# Editing a minibinder against a Bacillales kinase

The target was a kinase from Bacillales, possibly a single domain of it.

Target sequence: MATFLLGDYVTAHYKTGKYIGEIAEDRGHVYVVKVLAVLKHPQQGDLHNPGQTENVFFHQRKALSFSEKANVSKSVVKPFNGDIPDYQQSLKQAVDQLKNKLQKDNAFNQKATRQLEQLEQQYFG

Starting binder sequence: GNLTPAEAGLSPDELWDILFYEPQEELDKILARFSNPSLRRQLRALRRKARRTLRKMERAGEDDDDDDDIIKSLSDIEREIRRLQ

Predicted structure:
Amino acid sequence: MATFLLGDYVTAHYKTGKYIGEIAEDRGHVYVVKVLAVLKHPQQGDLHNPGQTENVFFHQRKALSFSEKANVSKSVVKPFNGDIPDYQQSLKQAVDQLKNKLQKDNAFNQKATRQLEQLEQQYFG
Amino acid sequence: GNLTPAEAGLSPDELWDILFYEPQEELDKILARFSNPSLRRQLRALRRKARRTLRKMERAGEDDDDDDDIIKSLSDIEREIRRLQ
């Protein structure tokens, strides 16, 4: 069974995002991972609402920031063996990748893309 | 009297960590703080969904850990946590 030491580089999911990070703490049931780069930007929106079929609320979800820490399950942490990309470059790449996945023209994808465009202003100015 | 998770001082991130990572014994102690049976049932259902999703993620290969079903389930759990606040 793979185990990690402090300072080891890993990939980990946090909620709907995926990150490269560094093991900062072993808390028994979880690792605390310090974010170094973004591999996958968090999903935008959560339109599925039991009992309602209309778009009532559309959540914007920000990626974890550089050096932000998150609790992750030890069982889904995997080794990372490559070069650590620049955080800002990785974030831009992750936003672009999610926008590409949202290219099919429908109401959900339009709203999700608008959230990502707003986030781009916050991230990159 | 029906205390919500927010009124009990549990943030959405704390609920996420509890539902995904805490041992069942600790979850049961937290649920005992809520007198509303419907809330307890909903939290237990979310716990089961969170644990199933975690098992899917554990089994996923590197290319499969962004499976649409996994991502949708994670998003649904986050949404439901916020609704229960």

Every structure and every effect on binding described here was predicted by computation, and none was measured.

## L54Y + M57R

In the binder's third helix, L54 lay against target S73, and M57 against target H13 and V76. With these edits, the complex was predicted to hold much as before. Both new residues kept those partners, and R57 added a hydrogen bond to the target K15 backbone. Binder A60 lost its backbone bond to target K78, perhaps offsetting the gain. The starting design remained the template.

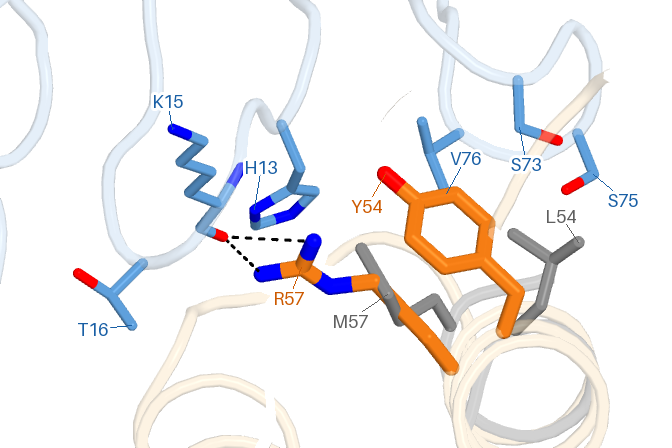
L54Y + M57R near target H13, K15, S73 and V76, with old side chains gray, new ones orange and target residues blue. Here and below, any dashes link polar atoms that lie close in one sampled model; some don't hold up in repeat predictions, and the text doesn't count them.

## W16Y

W16, in the first helix, rested on target K15. Carrying W16Y, the binder was expected to bind like the template, and the edit was set aside. Tyrosine covered the same residue, suggesting that either ring could lie along the lysine's hydrocarbon stem.

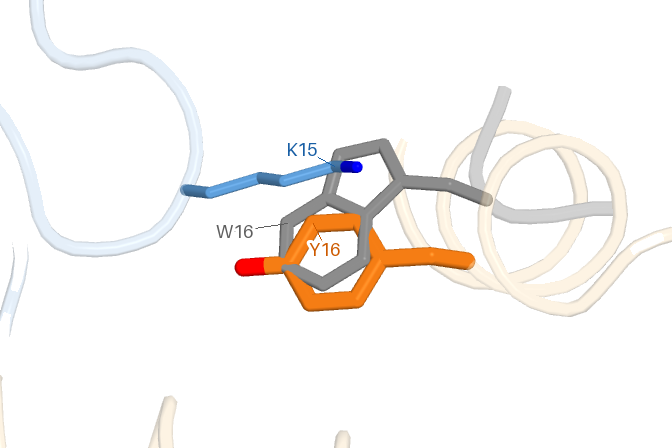
W16Y beside target K15.

## I71Q

I71, in the fourth helix, touched target Q43. When it came to I71Q, predicted binding stayed where it was. Glutamine only grazed target T16, Q43 and L47, but a new salt bridge from binder E62 to target K18 may have compensated. I71 stayed.

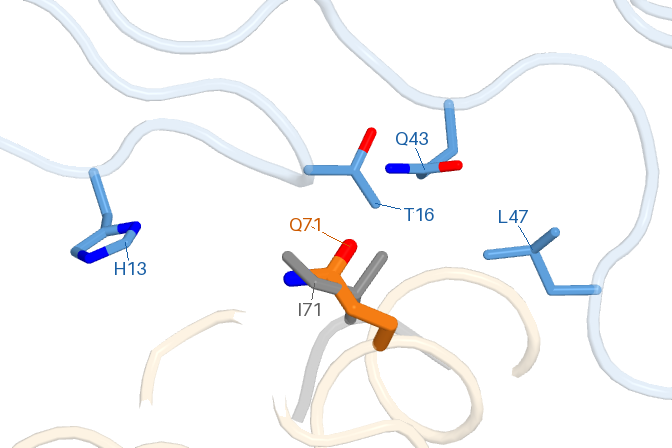
I71Q among target T16, Q43 and L47.

## D13F + E62R

First-helix D13 formed a salt bridge with target K15, while loop residue E62 brushed target K18 and K78. Owing to this pair, the modelled complex weakened, and the mutant was dropped. It could not be placed reliably on the target. Both edits removed negative charge near lysines, and arginine may have added repulsion, but their effects could not be separated.

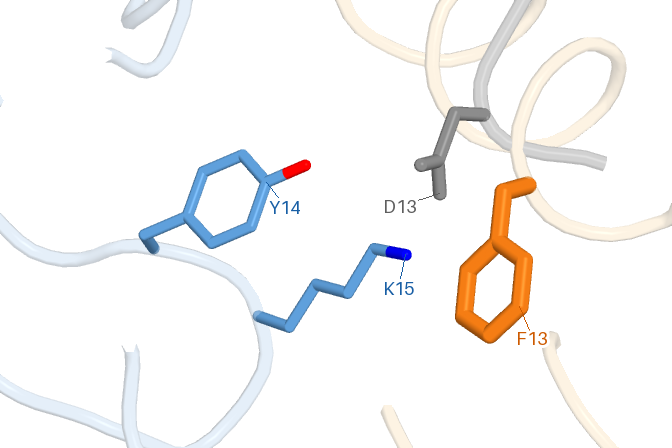
D13F near target Y14 and K15.

## W16P + E78V

W16 covered target K15, and fourth-helix E78 formed salt bridges with target K15 and R61. Carrying both edits, the binder was predicted to bind far worse than the template, and neither was kept. No trustworthy pose emerged. Proline could have disrupted the first helix, while valine could not pair with positive charges.

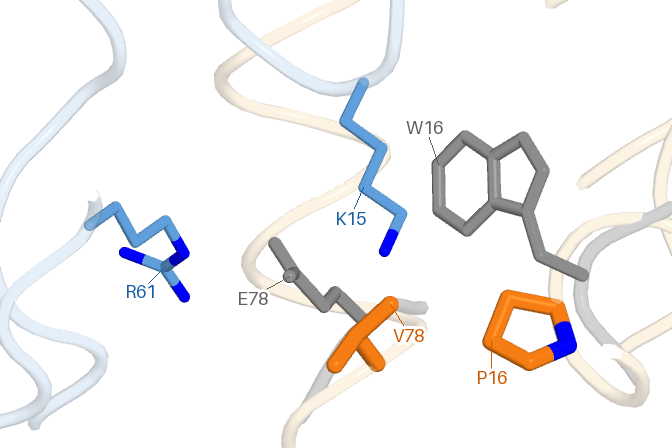
W16P + E78V near target K15 and R61, with the mutant laid onto the template's pose.

## R79G

Fourth-helix R79 leaned on target D46 and H48. As for R79G, predicted binding got better, and this mutant became the template. Glycine hardly reached target D46, and binder L54 and L74 slipped off target S73 and T16, so the contacts did not explain the gain.

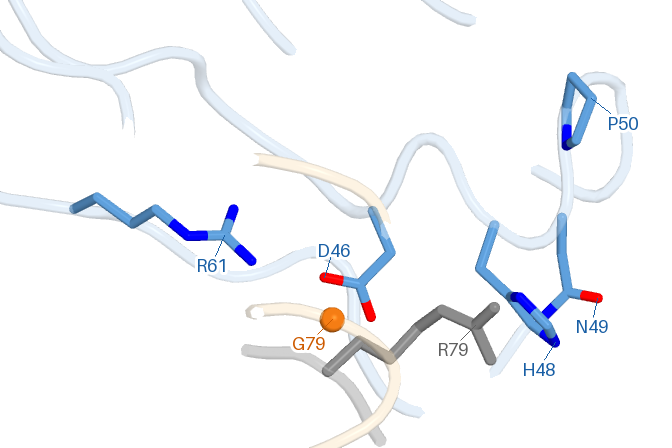
R79G near target D46, H48 and R61.

## I71F

I71 again sat against target Q43. Owing to I71F, the computed complex weakened, so isoleucine stayed. The ring reached target T16 as well as Q43, and binder D65 paired with target K40, but binder E78 stopped resting on target K15. Since glutamine had been tolerated, the ring's bulk may have nudged the helix aside.

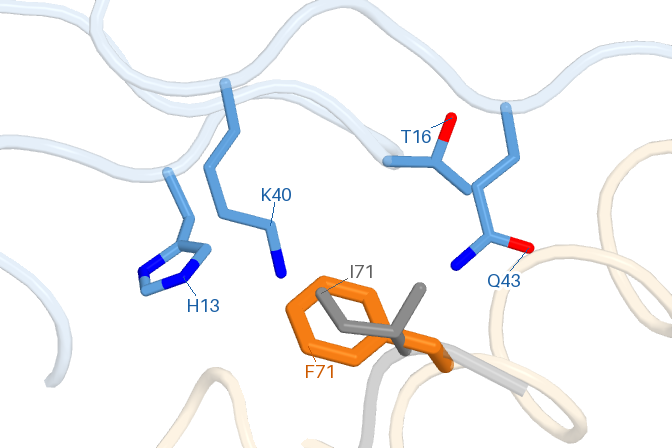
I71F among target H13, T16, K40 and Q43.

## N2G + W16I

N2, in the opening loop, had no lasting target contact, whereas W16 lay on target K15. Carrying these edits, the binder was expected to bind far worse than the template, and both were discarded. Its placement was uncertain. Losing the ring at position 16 seemed the likelier cause, although N2G was never tested alone.

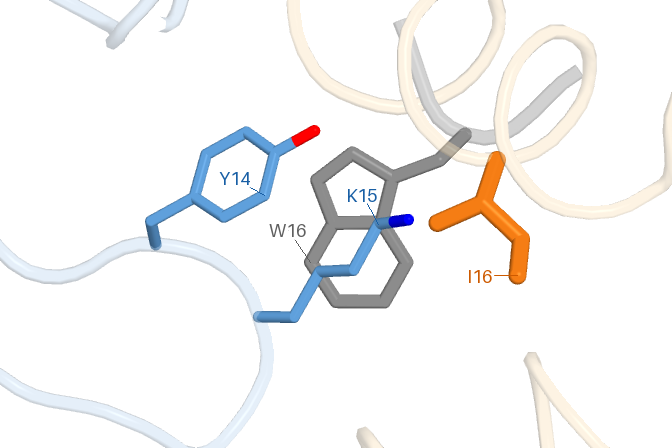
W16I near target Y14 and K15.

## E62D

Loop residue E62 only skimmed target K18. With E62D, predicted binding stayed level, and the template was unchanged. Aspartate formed a salt bridge with target K78, but such pairs on exposed loops often contribute little.

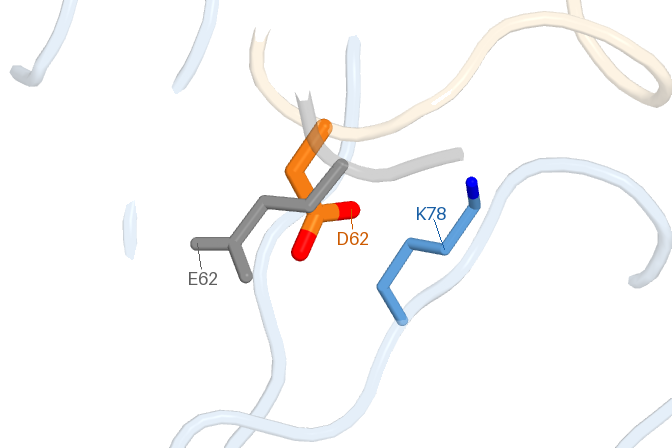
E62D beside target K78.

## Y21N

First-helix Y21 spread across target V30, N71, V72 and S73. Owing to Y21N, the modelled complex strengthened, and the edit joined the template. Asparagine still touched target V30 and made a backbone hydrogen bond to target H29. Binder L74 regained target T16, though binder D17 and E58 lost hydrogen bonds to target N71 and S75. A small polar residue may have settled more easily against these strands.

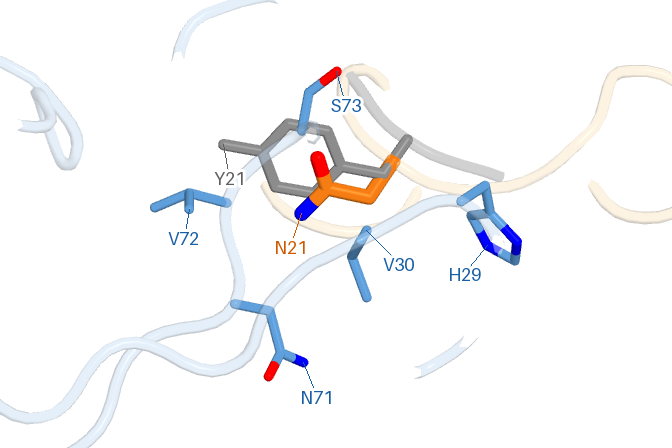
Y21N near target H29, V30, N71, V72 and S73.

## K72W

Fourth-helix K72 scarcely reached target L47. Carrying K72W, the binder was predicted to bind like the template, so lysine stayed. Tryptophan settled onto target L47 and binder D66 bonded to target H13, but binder L74 left target T16, perhaps an even trade.

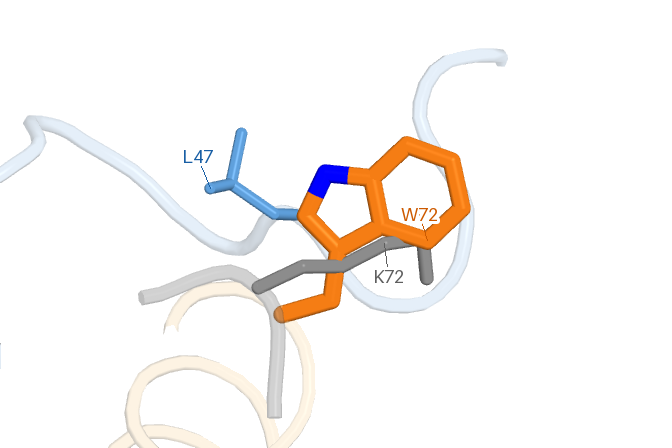
K72W beside target L47.

## D13E + D67F

D13 paired with target K15, and fourth-helix D67 with target K18 and K40. For this mutant, computed binding stayed where it was, and neither edit was adopted. E13 preserved its salt bridge, while F67 exchanged the lysines for target H13. That packing, with restored hydrogen bonds from binder D17 and E58, may have covered the loss.

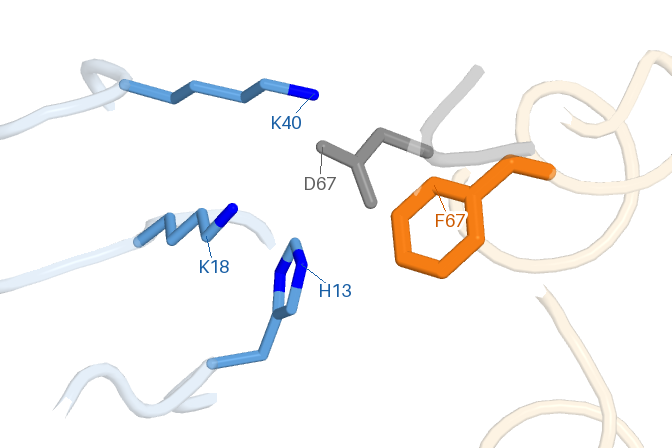
D67F near target H13, K18 and K40.

## W16Y + L54M

W16 rested on target K15, and L54 on target S73 and V76. Owing to these edits, the predicted complex strengthened, and both entered the template. Y16 kept its packing and hydrogen-bonded to the target K15 backbone, while M54 retained only V76. Binder E58 bonded to target S75 again, and binder D67 met target H13. W16Y alone had been neutral on the starting design, so the gain could have come from methionine, the combination or the changed background.

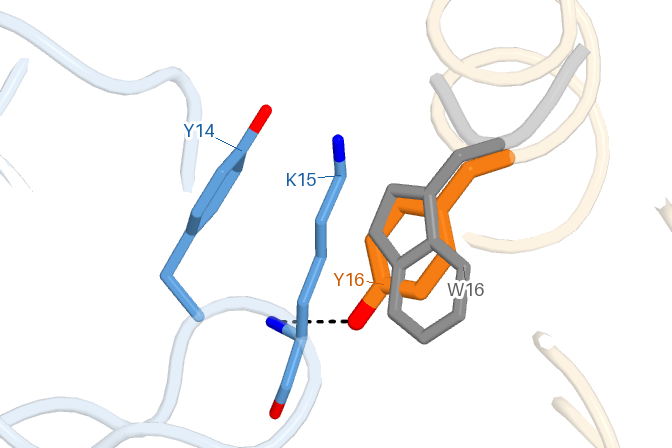
W16Y near target Y14 and K15.

## E62D + D69I

Neither loop residue E62 nor fourth-helix D69 now held a persistent target contact. Carrying this pair, the binder was expected to match the template, which was retained. D62 formed a salt bridge with target K18, apparently worth little, and I69 stayed clear of the target.

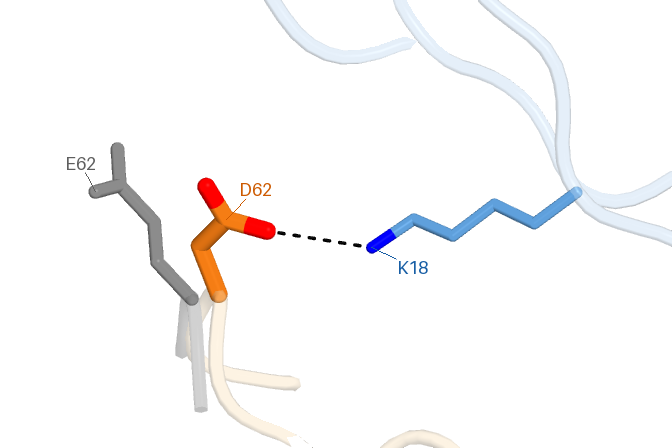
E62D beside target K18.

## E62D

E62 still lacked a regular partner on the target. When it came to E62D alone, predicted binding again did not move, and glutamate stayed. Aspartate found no lasting partner either, suggesting that its earlier salt bridges were incidental.

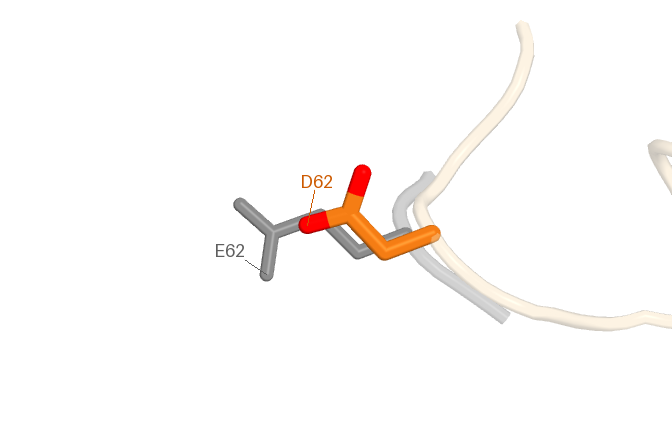
E62D, with no target residue close enough to be drawn.

## E58A + E78D

Third-helix E58 hydrogen-bonded to target S75 and made a backbone bond with target K78. E78 touched target K15 and paired with target R61. Owing to these edits, the modelled complex weakened, and both were dropped. A58 still touched S75 but lost its hydrogen bonds, whereas D78 formed salt bridges with K15 and R61. Binder D64 and D67 let go of target K40 and H13, respectively. The alanine looked more costly, though neither edit was isolated.

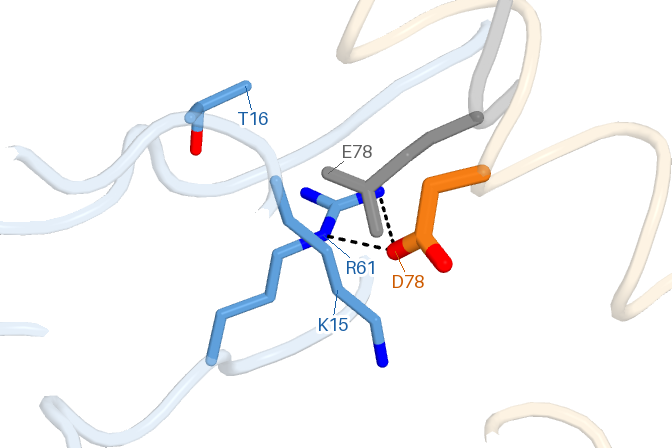
E78D near target K15, T16 and R61.

## Y16D + D64E

Y16 lay on target K15 and bonded to its backbone, while fourth-helix D64 paired with target K40. Carrying both edits, the binder was predicted to bind far worse than the template, and neither was kept. D16 touched K15 without the hydrogen bond, E64 lost its partner, and binder N21, E58 and D67 also lost hydrogen bonds. An acid probably could not replace the ring, even beside a lysine, though D64E may have shared the blame.

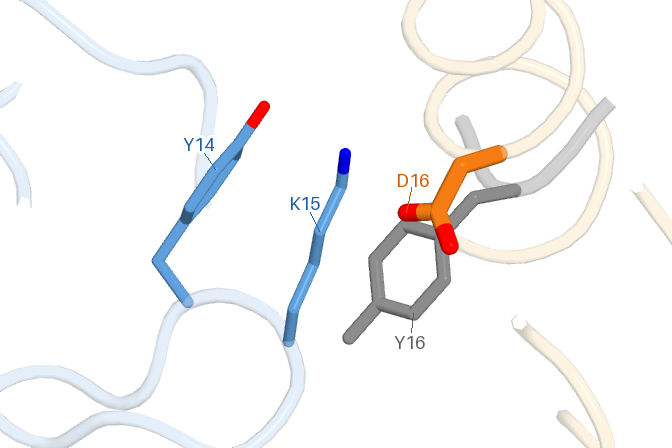
Y16D near target Y14 and K15.

## A60L + D69I

Loop residue A60 made a backbone hydrogen bond to target K78, and D69 had no stable target contact. With this pair, predicted binding got better, and the mutant became the template. L60 kept the backbone bond, and I69 remained off the interface. Binder E62 now hydrogen-bonded to target T11, paired with target K18 and lay against K78, suggesting a better-seated loop. D69I had changed little alongside E62D, which hinted at leucine without proving its role.

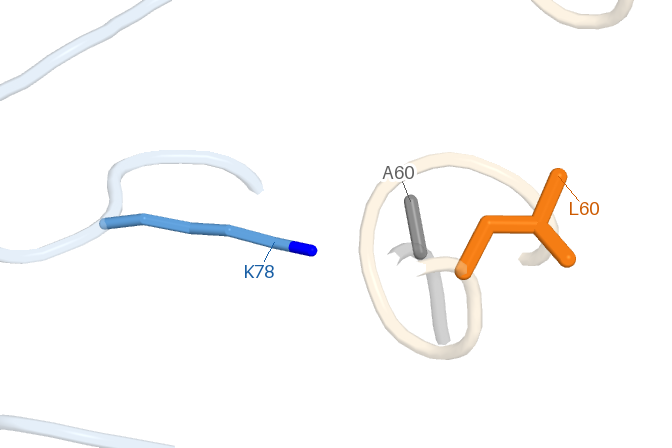
A60L beside target K78.

## E62Y + I70V

E62 engaged target T11, K18 and K78, and fourth-helix I70 rested on target H13. Owing to these edits, the computed complex weakened sharply, and the template was kept. The binder shifted, with Y62 on target H13 and V70 out of contact. Binder D64 lost target K40, and binder D67 stopped packing against target H13 and K18. Removing the loop's acid, shortening I70, or both may have unseated this region.

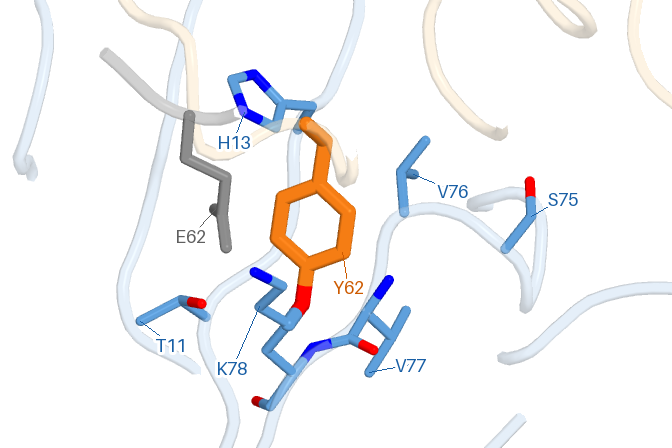
E62Y near target T11, H13 and K78, with the template laid onto the mutant's pose.

## The final design

The best design combined W16Y + Y21N + L54M + A60L + D69I + R79G. It was predicted to bind far better than the start, with a confidently modelled interface.

Final binder sequence: GNLTPAEAGLSPDELYDILFNEPQEELDKILARFSNPSLRRQLRALRRKARRTMRKMERLGEDDDDDDIIIKSLSDIEGEIRRLQ

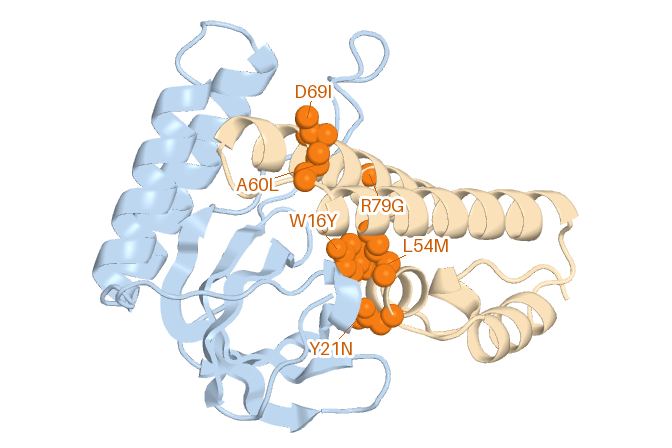
The whole final complex, with the target pale blue, the binder pale orange and side chains that differ from the start as orange spheres.

## What this target wants

The predictions favored acids facing the target's positive residues: binder D13 at K15, E62 at K18, D64 at K40, D67 at K18 and K40, D68 at K101, and E78 at R61. Not every salt bridge was essential, since a mutant with phenylalanine at 67 held its predicted binding.

They also favored an aromatic residue at binder position 16 over target K15, a small polar residue at 21 near target V30, and a hydrogen-bonding side chain at 58 for target S75. Nonpolar binder residues completed the interface, with M54 and M57 on target V76, and M57, I70, I71 and L74 around target H13. Binder L60 held target K78 through a backbone bond, and glycine was preferred to arginine at binder position 79.

The modelled outcomes argued against a bulky ring at binder position 71. They also argued against losing the ring at 16 or the acids at 13, 58, 62 and 78, although that evidence came entirely from paired edits. Added contacts alone were a poor guide to predicted binding.